How can a binder grip a small, mostly nonpolar helical surface while accommodating the charges along its edge? That is the problem posed by this site on a helix-turn-helix domain protein from Acididesulfobacillus acetoxydans. The binder is a nanobody. These structures and outcomes are all computed, with no affinity measurements behind them.

Target: MDSVGQLLAQLREEKGLSQAELAKLVGTTANHICDLERGKPGSIALLAKLAVVLDVPLEEVWLRGNRPEP

Starting nanobody: QVKLEESGGGLVQAGGSLRLSCAASERLSDDYNAAWFRQAPGAEREFVAVILSIDDFTYYADSVKGRFTISRDNAKVTVYLQMNNLKREDTAVYFCAVTRGYIRLRRPSYFDYWGQGTQVTVSS

Here is the predicted structure of the unmutated complex.
């Protein structure tokens, strides 16, 4: 079972980035990245930056994290 | 219908600089993301840089990081690419593109509007 947080962690590791390195790229803290990977919600702004850095559709990341509608 | 026109390309010696401009036919709404891509002869169009509508966040291909800077004006009519310390490998046609979505913004197939391209040639 893949949550948004599990997907983010998987993609980050595939690109060879630590949580701290990813945090630096998007302008946040390593703890914040850790929280996102553990399933806490993220702002649309942060998720958009992560989507660019990790080369994934924001729709896949944002919709899974928010689950507002199909 | 957004129309884009690139300018600022040309012939430059290695180590030199160029500034590319991409003018939109009308002011873009606040939710447009802008990017530069380039294509060398016989190659696929490759990602160079993107600037997001959100926070003006920028991201660069590894090959240009530290040498190129994407920016845009406050009216969001013009997108720029400042290219410093140019190398022969930077020779390509450079395209600007815009889209309102956030679907794979490092992939050219996901951008809605494109310019016709401007040639940059770096001589050795």
């Amino acid at each position: 079972m893949d949550s948004v947080g599990q997907l983010l962690a998987q993609l980050r590791e595939e690109k060879g980035l630590s949580q701290a390195e990813l945090a630096k790229l998007v302008g946040t803290t390593a703890n914040h990245i850790c929280d996102l990977e553990r399933g806490k919600p993220g702002s649309i702004a942060l998720l958009a930056k992560l989507a660019v850095v990790l080369d994934v559709p924001l729709e896949e990341v944002w919709l899974r994290g928010n689950r507002p509608e199909p | 219908q957004v129309k884009l026109e690139e300018s600022g390309g040309g012939l430059v010696q290695a180590g030199g600089s160029l500034r590319l401009s991409c003018a939109a036919s009308e002011r873009l709404s606040d939710d447009y993301n802008a990017a530069w891509f380039r294509q060398a002869p016989g190659a696929e169009r490759e990602f160079v840089a993107v600037i997001l509508s959100i926070d003006d966040f920028t991201y660069y291909a590894d090959s240009v990081k530290g040498r190129f800077t994407i920016s845009r004006d406050n009216a969001k009519v013009t997108v720029y690419l400042q290219m410093n310390n140019l190398k022969r490998e930077d020779t390509a046609v450079y395209f600007c593109a815009v889209t309102r979505g956030y679907i794979r913004l490092r992939r050219p197939s996901y951008f809605d509007y494109w310019g016709q391209g401007t040639q940059v040639t770096v001589s050795s």

Numbering runs sequentially along each chain, without an antibody scheme. Each step makes substitutions in the incumbent, the best nanobody so far, and is compared with it.

## Step 1

What does L to I at position 52, in CDR2, do?

Prediction: A gain, making this the incumbent. Leucine touches target K49 and V52, while isoleucine keeps only V52. Binder F57 picks up V52 as binder L105 loses it, so the benefit may lie in rearranged packing.

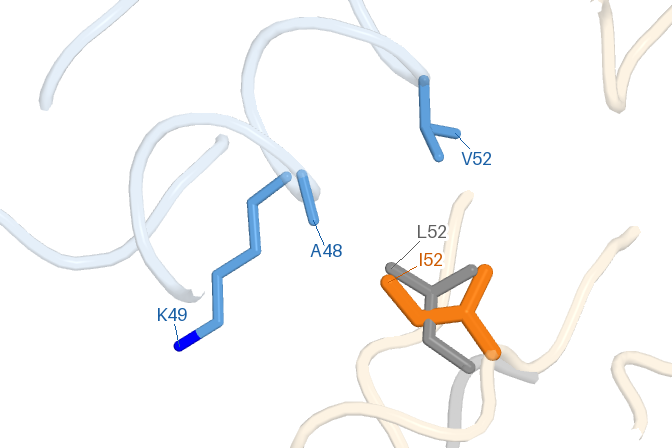
L to I at position 52 near target A48, K49 and V52, with the old side chain gray, the new orange and target residues blue. Each close-up shows one of several predicted models, with close polar atoms joined by dashes; the description keeps to bonds found in a majority of the models.

## Step 2

What follows from Y to L at position 59, R to Y at position 104 and R to E at position 107?

Prediction: A loss. Binder L59 still meets target V52 and V53, but Y104 drops arginine's hydrogen bond to the target D55 backbone. E107 replaces a salt bridge to that aspartate with a like charge, a plausible but unisolated cause.

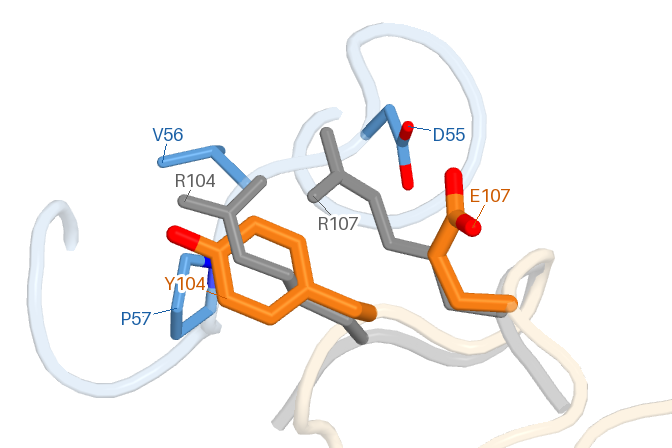
R to Y at position 104 and R to E at position 107, near target D55, V56 and P57.

## Step 3

How does F to L at position 57, in CDR2, fare?

Prediction: The loss is large, and no reliable binding arrangement emerges. Phenylalanine lies against target L25, V26, K49, V52 and V53. Leucine is also nonpolar but probably cannot span that patch.

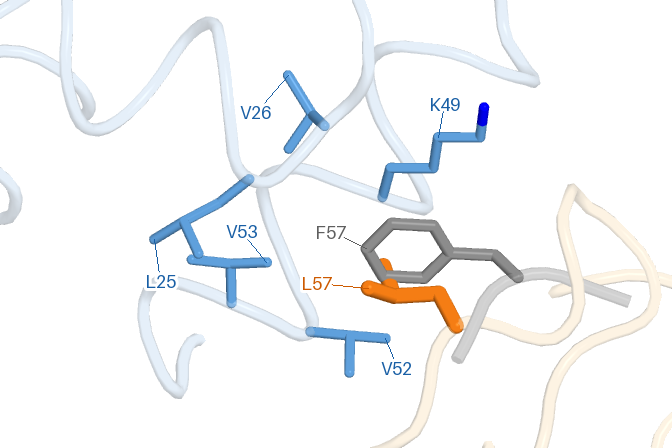
F to L at position 57, among target L25, V26, K49, V52 and V53.

## Step 4

What about R to N at position 104, in CDR3?

Prediction: This brings a loss. Arginine hydrogen-bonds to the target D55 backbone and rests on P57, whereas asparagine only grazes V56 and P57. Its shorter reach may be responsible.

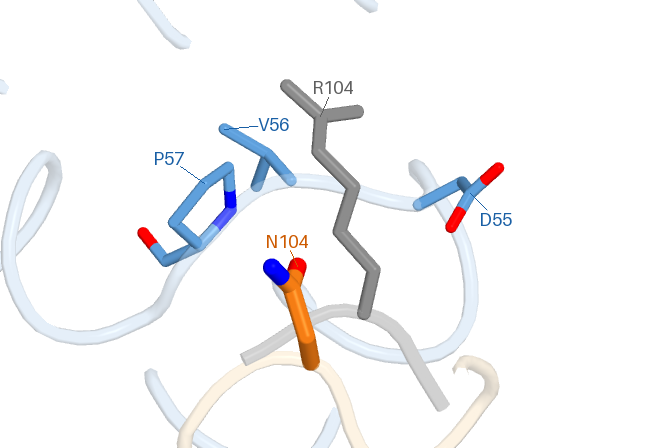
R to N at position 104, beside target D55, V56 and P57.

## Step 5

What comes of Y to W at position 102 with R to I at position 106?

Prediction: A large gain gives a new incumbent. Tryptophan keeps tyrosine's contacts with target A48 and L58, including the backbone hydrogen bond to L58, and offers a broader ring. Isoleucine still touches target D55 but removes a positive charge near target K15. Binder I52 and R104 also add contacts. Either substitution could contribute.

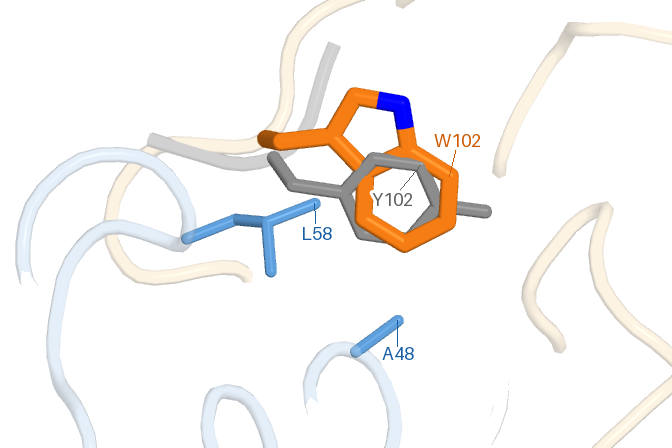
Y to W at position 102, beside target A48 and L58.

## Step 6

How do W to G at position 102 and R to S at position 107 compare?

Prediction: A large loss, with no dependable pose. The ring covering target A48 and L58 disappears along with the charge pairing with target D55, so their effects cannot be separated.

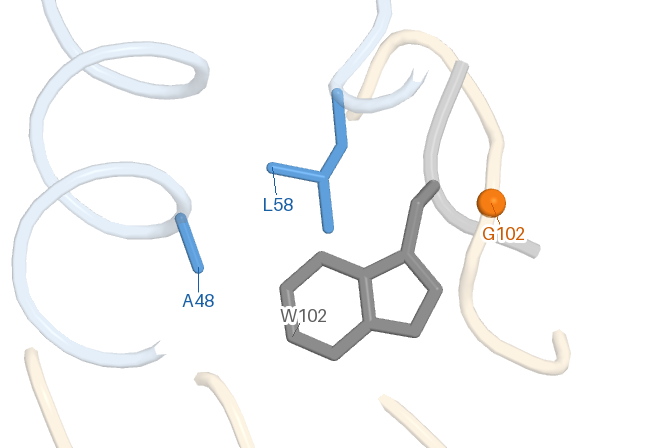
W to G at position 102 near target A48 and L58, with the variant laid onto the earlier pose.

## Step 7

What happens with R to K at position 107?

Prediction: The result is a loss, although both residues form a salt bridge with target D55. The contacts do not explain it, though arginine's broader charged group may offer better hydrogen-bonding geometry.

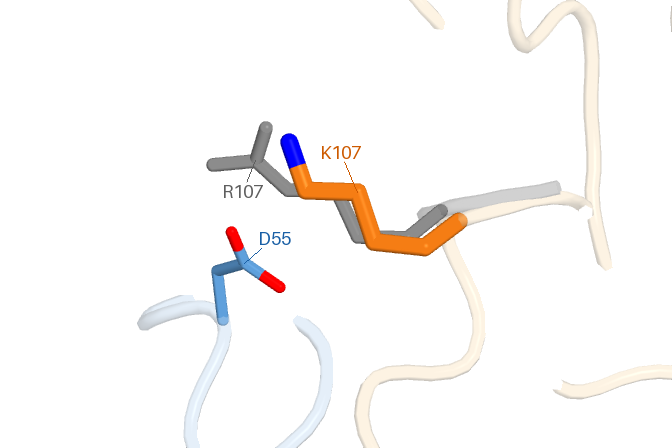
R to K at position 107, beside target D55.

## Step 8

What do V to I at position 50, Y to K at position 59 and I to L at position 106 do together?

Prediction: They produce a large loss and leave the pose uncertain. In the incumbent, V50 skims target V52, Y59 covers target V52 and V53, and I106 meets target D55. Placing lysine against two valines looks unfavorable, but the other substitutions may matter too.

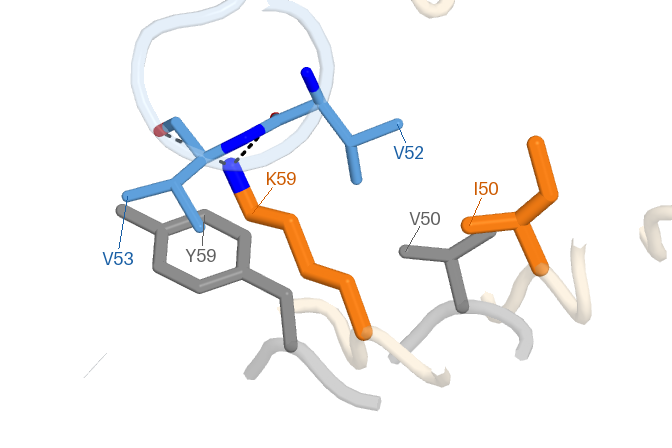
Y to K at position 59 and V to I at position 50, near target V52 and V53.

## Step 9

What is the effect of F to D at position 57?

Prediction: A large loss, without a credible docking arrangement. Aspartate could in principle pair with target K49, but it removes the ring and brings charge to the surrounding leucine and valines, which likely outweighs any attraction.

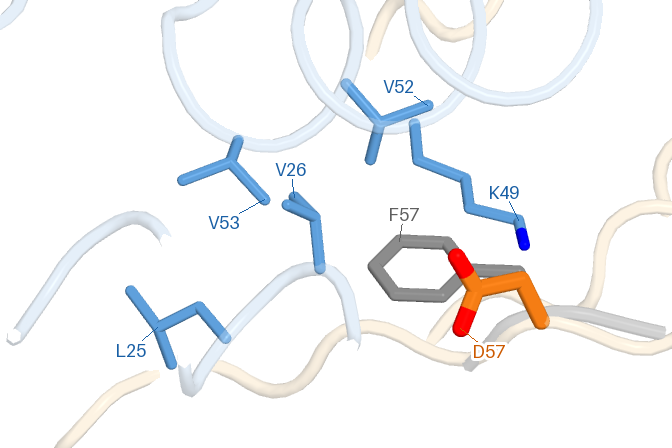
F to D at position 57 near target L25, V26, K49, V52 and V53, with the variant laid onto the earlier pose.

## Step 10

How does I to R at position 106 turn out?

Prediction: It registers as a loss. Arginine adds a hydrogen bond to the target V52 backbone but brings positive charge back near target K15. Binder I52 also loses target A48, and binder R104 loses its packing against target D55. This reversal suggests isoleucine contributes to the gain in step 5.

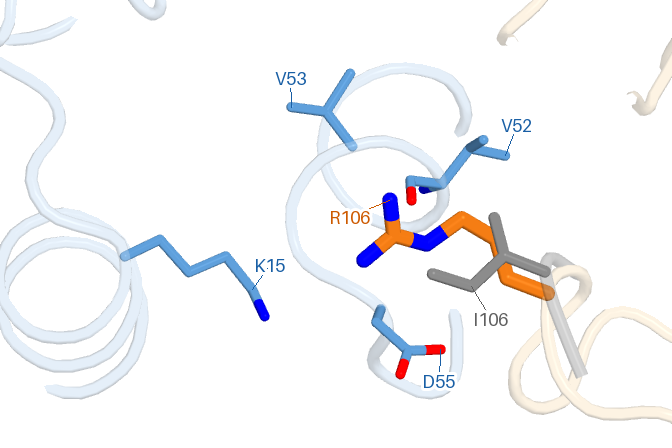
I to R at position 106, near target K15, V52, V53 and D55.

## Step 11

What results from L to T at position 28, D to E at position 55 and I to G at position 103?

Prediction: Together they yield a gain and become the incumbent. Position 28, in CDR1, has no lasting target contact either way. Binder E55 preserves the salt bridge to target K49 with a longer side chain. G103 gives up isoleucine's packing on target P57, while binder L105 regains target V52. Extra reach or loop flexibility could help, but no substitution is isolated.

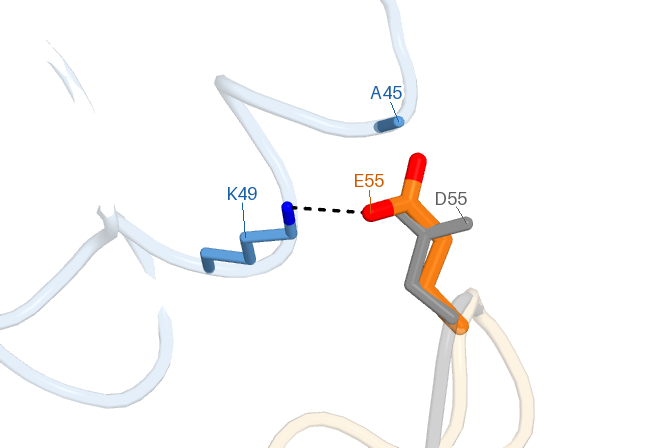
D to E at position 55, near target A45 and K49.

## Step 12

Where do W to Y at position 102 and L to I at position 105 lead?

Prediction: To a large loss. Tyrosine retains target L58 and the backbone hydrogen bond but misses A48. I105 still touches target V52, while binder R104 loses a salt bridge to target D55. The smaller ring, altered branching or both may unsettle CDR3.

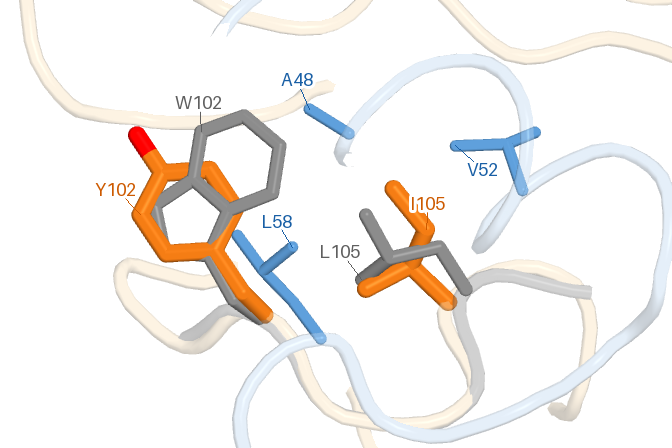
W to Y at position 102 and L to I at position 105, near target A48, V52 and L58.

## Step 13

What does F to M at position 57 bring?

Prediction: The loss is large, and the complex has no trustworthy pose. Methionine is nonpolar and flexible, yet apparently cannot replace a flat ring against the patch around target V26 and V53.

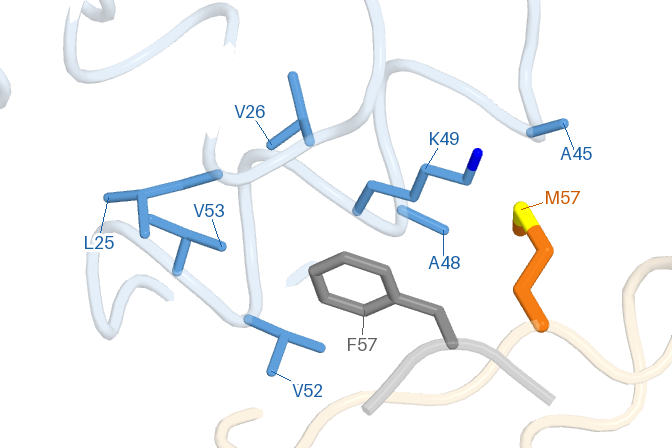
F to M at position 57, near target L25, V26, K49, V52 and V53.

## Step 14

How does F to L at position 57 fare alongside Y to D at position 59?

Prediction: A large loss, with the binder's placement unresolved. Both rings covering target V52 and V53 are gone. L57 alone causes a large loss in step 3, so the cost of D59 is unknown.

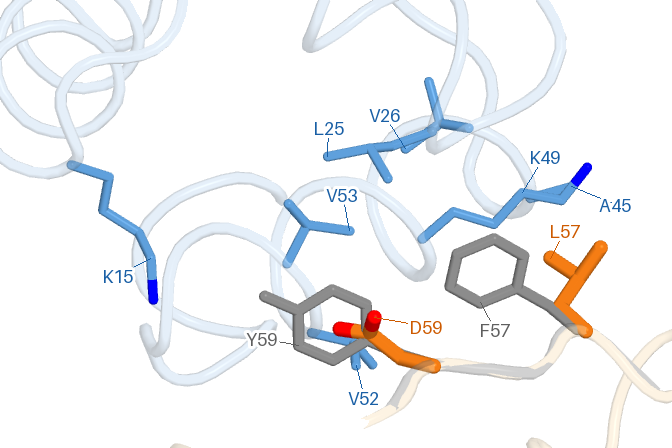
F to L at position 57 and Y to D at position 59 near target V26, K49, V52 and V53, with the variant laid onto the earlier pose.

## Step 15

What about Y to F at position 59?

Prediction: Essentially no change, and the incumbent stays. Both rings rest on target V52 and V53, suggesting that the hydroxyl adds little.

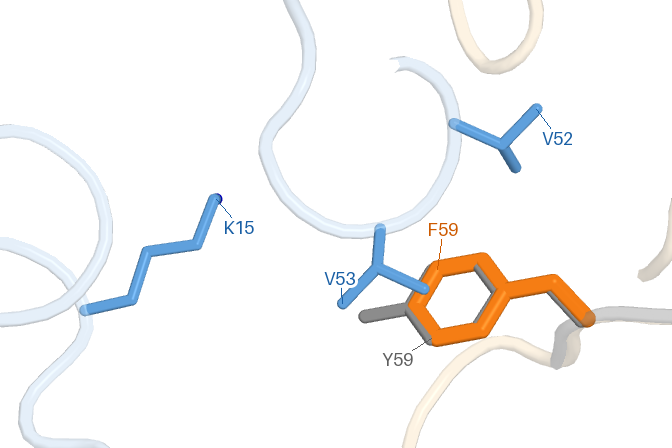
Y to F at position 59, near target K15, V52 and V53.

## Step 16

What follows from G to F at position 103 with L to S at position 105?

Prediction: The pair causes a large loss. F103 takes up target V52, while position 105 moves from V52 to target P57. Binder W102 leaves target A48 and L58 for I44, and binder R104 takes over the backbone hydrogen bond to L58. CDR3 appears to slide into a less favorable alignment.

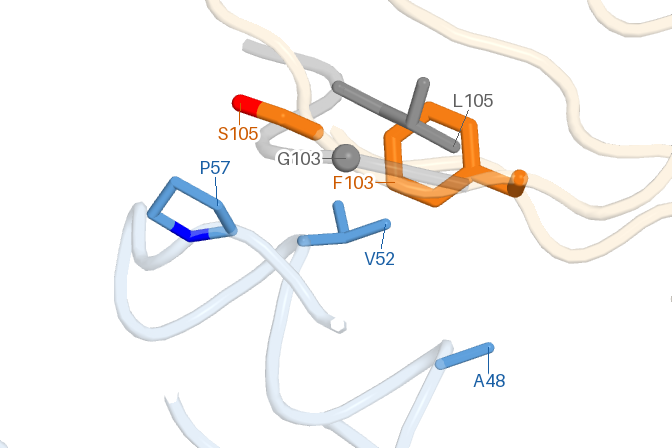
G to F at position 103 and L to S at position 105 near target A48, V52 and P57, with the old binder laid onto the new pose.

## What this target wants

The best design comes from step 11, a large predicted gain over the start with a confidently modelled interface. It carries T28, I52, E55, W102, G103 and I106.

Final nanobody: QVKLEESGGGLVQAGGSLRLSCAASERTSDDYNAAWFRQAPGAEREFVAVIISIEDFTYYADSVKGRFTISRDNAKVTVYLQMNNLKREDTAVYFCAVTRGWGRLIRPSYFDYWGQGTQVTVSS

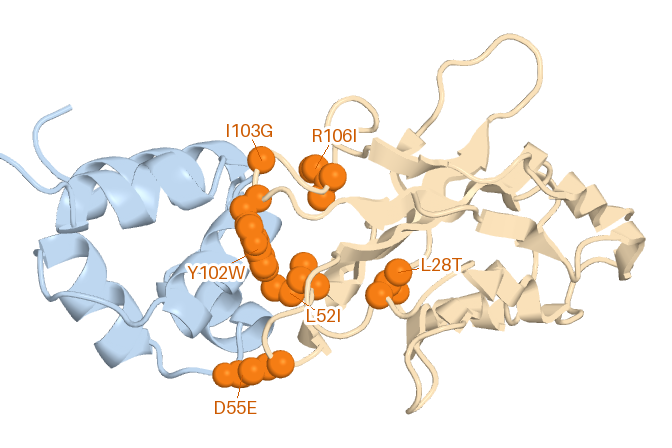
The final complex, with the target pale blue, the binder pale orange and side chains differing from the start as orange spheres.

The predictions favor aromatic rings over the nonpolar surface: binder F57 on the patch around target V26 and V53, Y or F at position 59 on target V52 and V53, and W102 on target A48 and L58, with its backbone bonded to L58. The evidence is clearest for F57, since W102 is never changed alone. Binder I52 and L105 add nonpolar packing against target V52.

At the edges, the predictions favor an acidic residue at binder position 55 facing target K49, arginines at 104 and 107 facing target D55, and uncharged isoleucine at 106. They argue against replacing the ring at 57 with L, M or D, shortening either arginine, placing positive charge near target K15, or pairing bulk at 103 with a small polar residue at 105.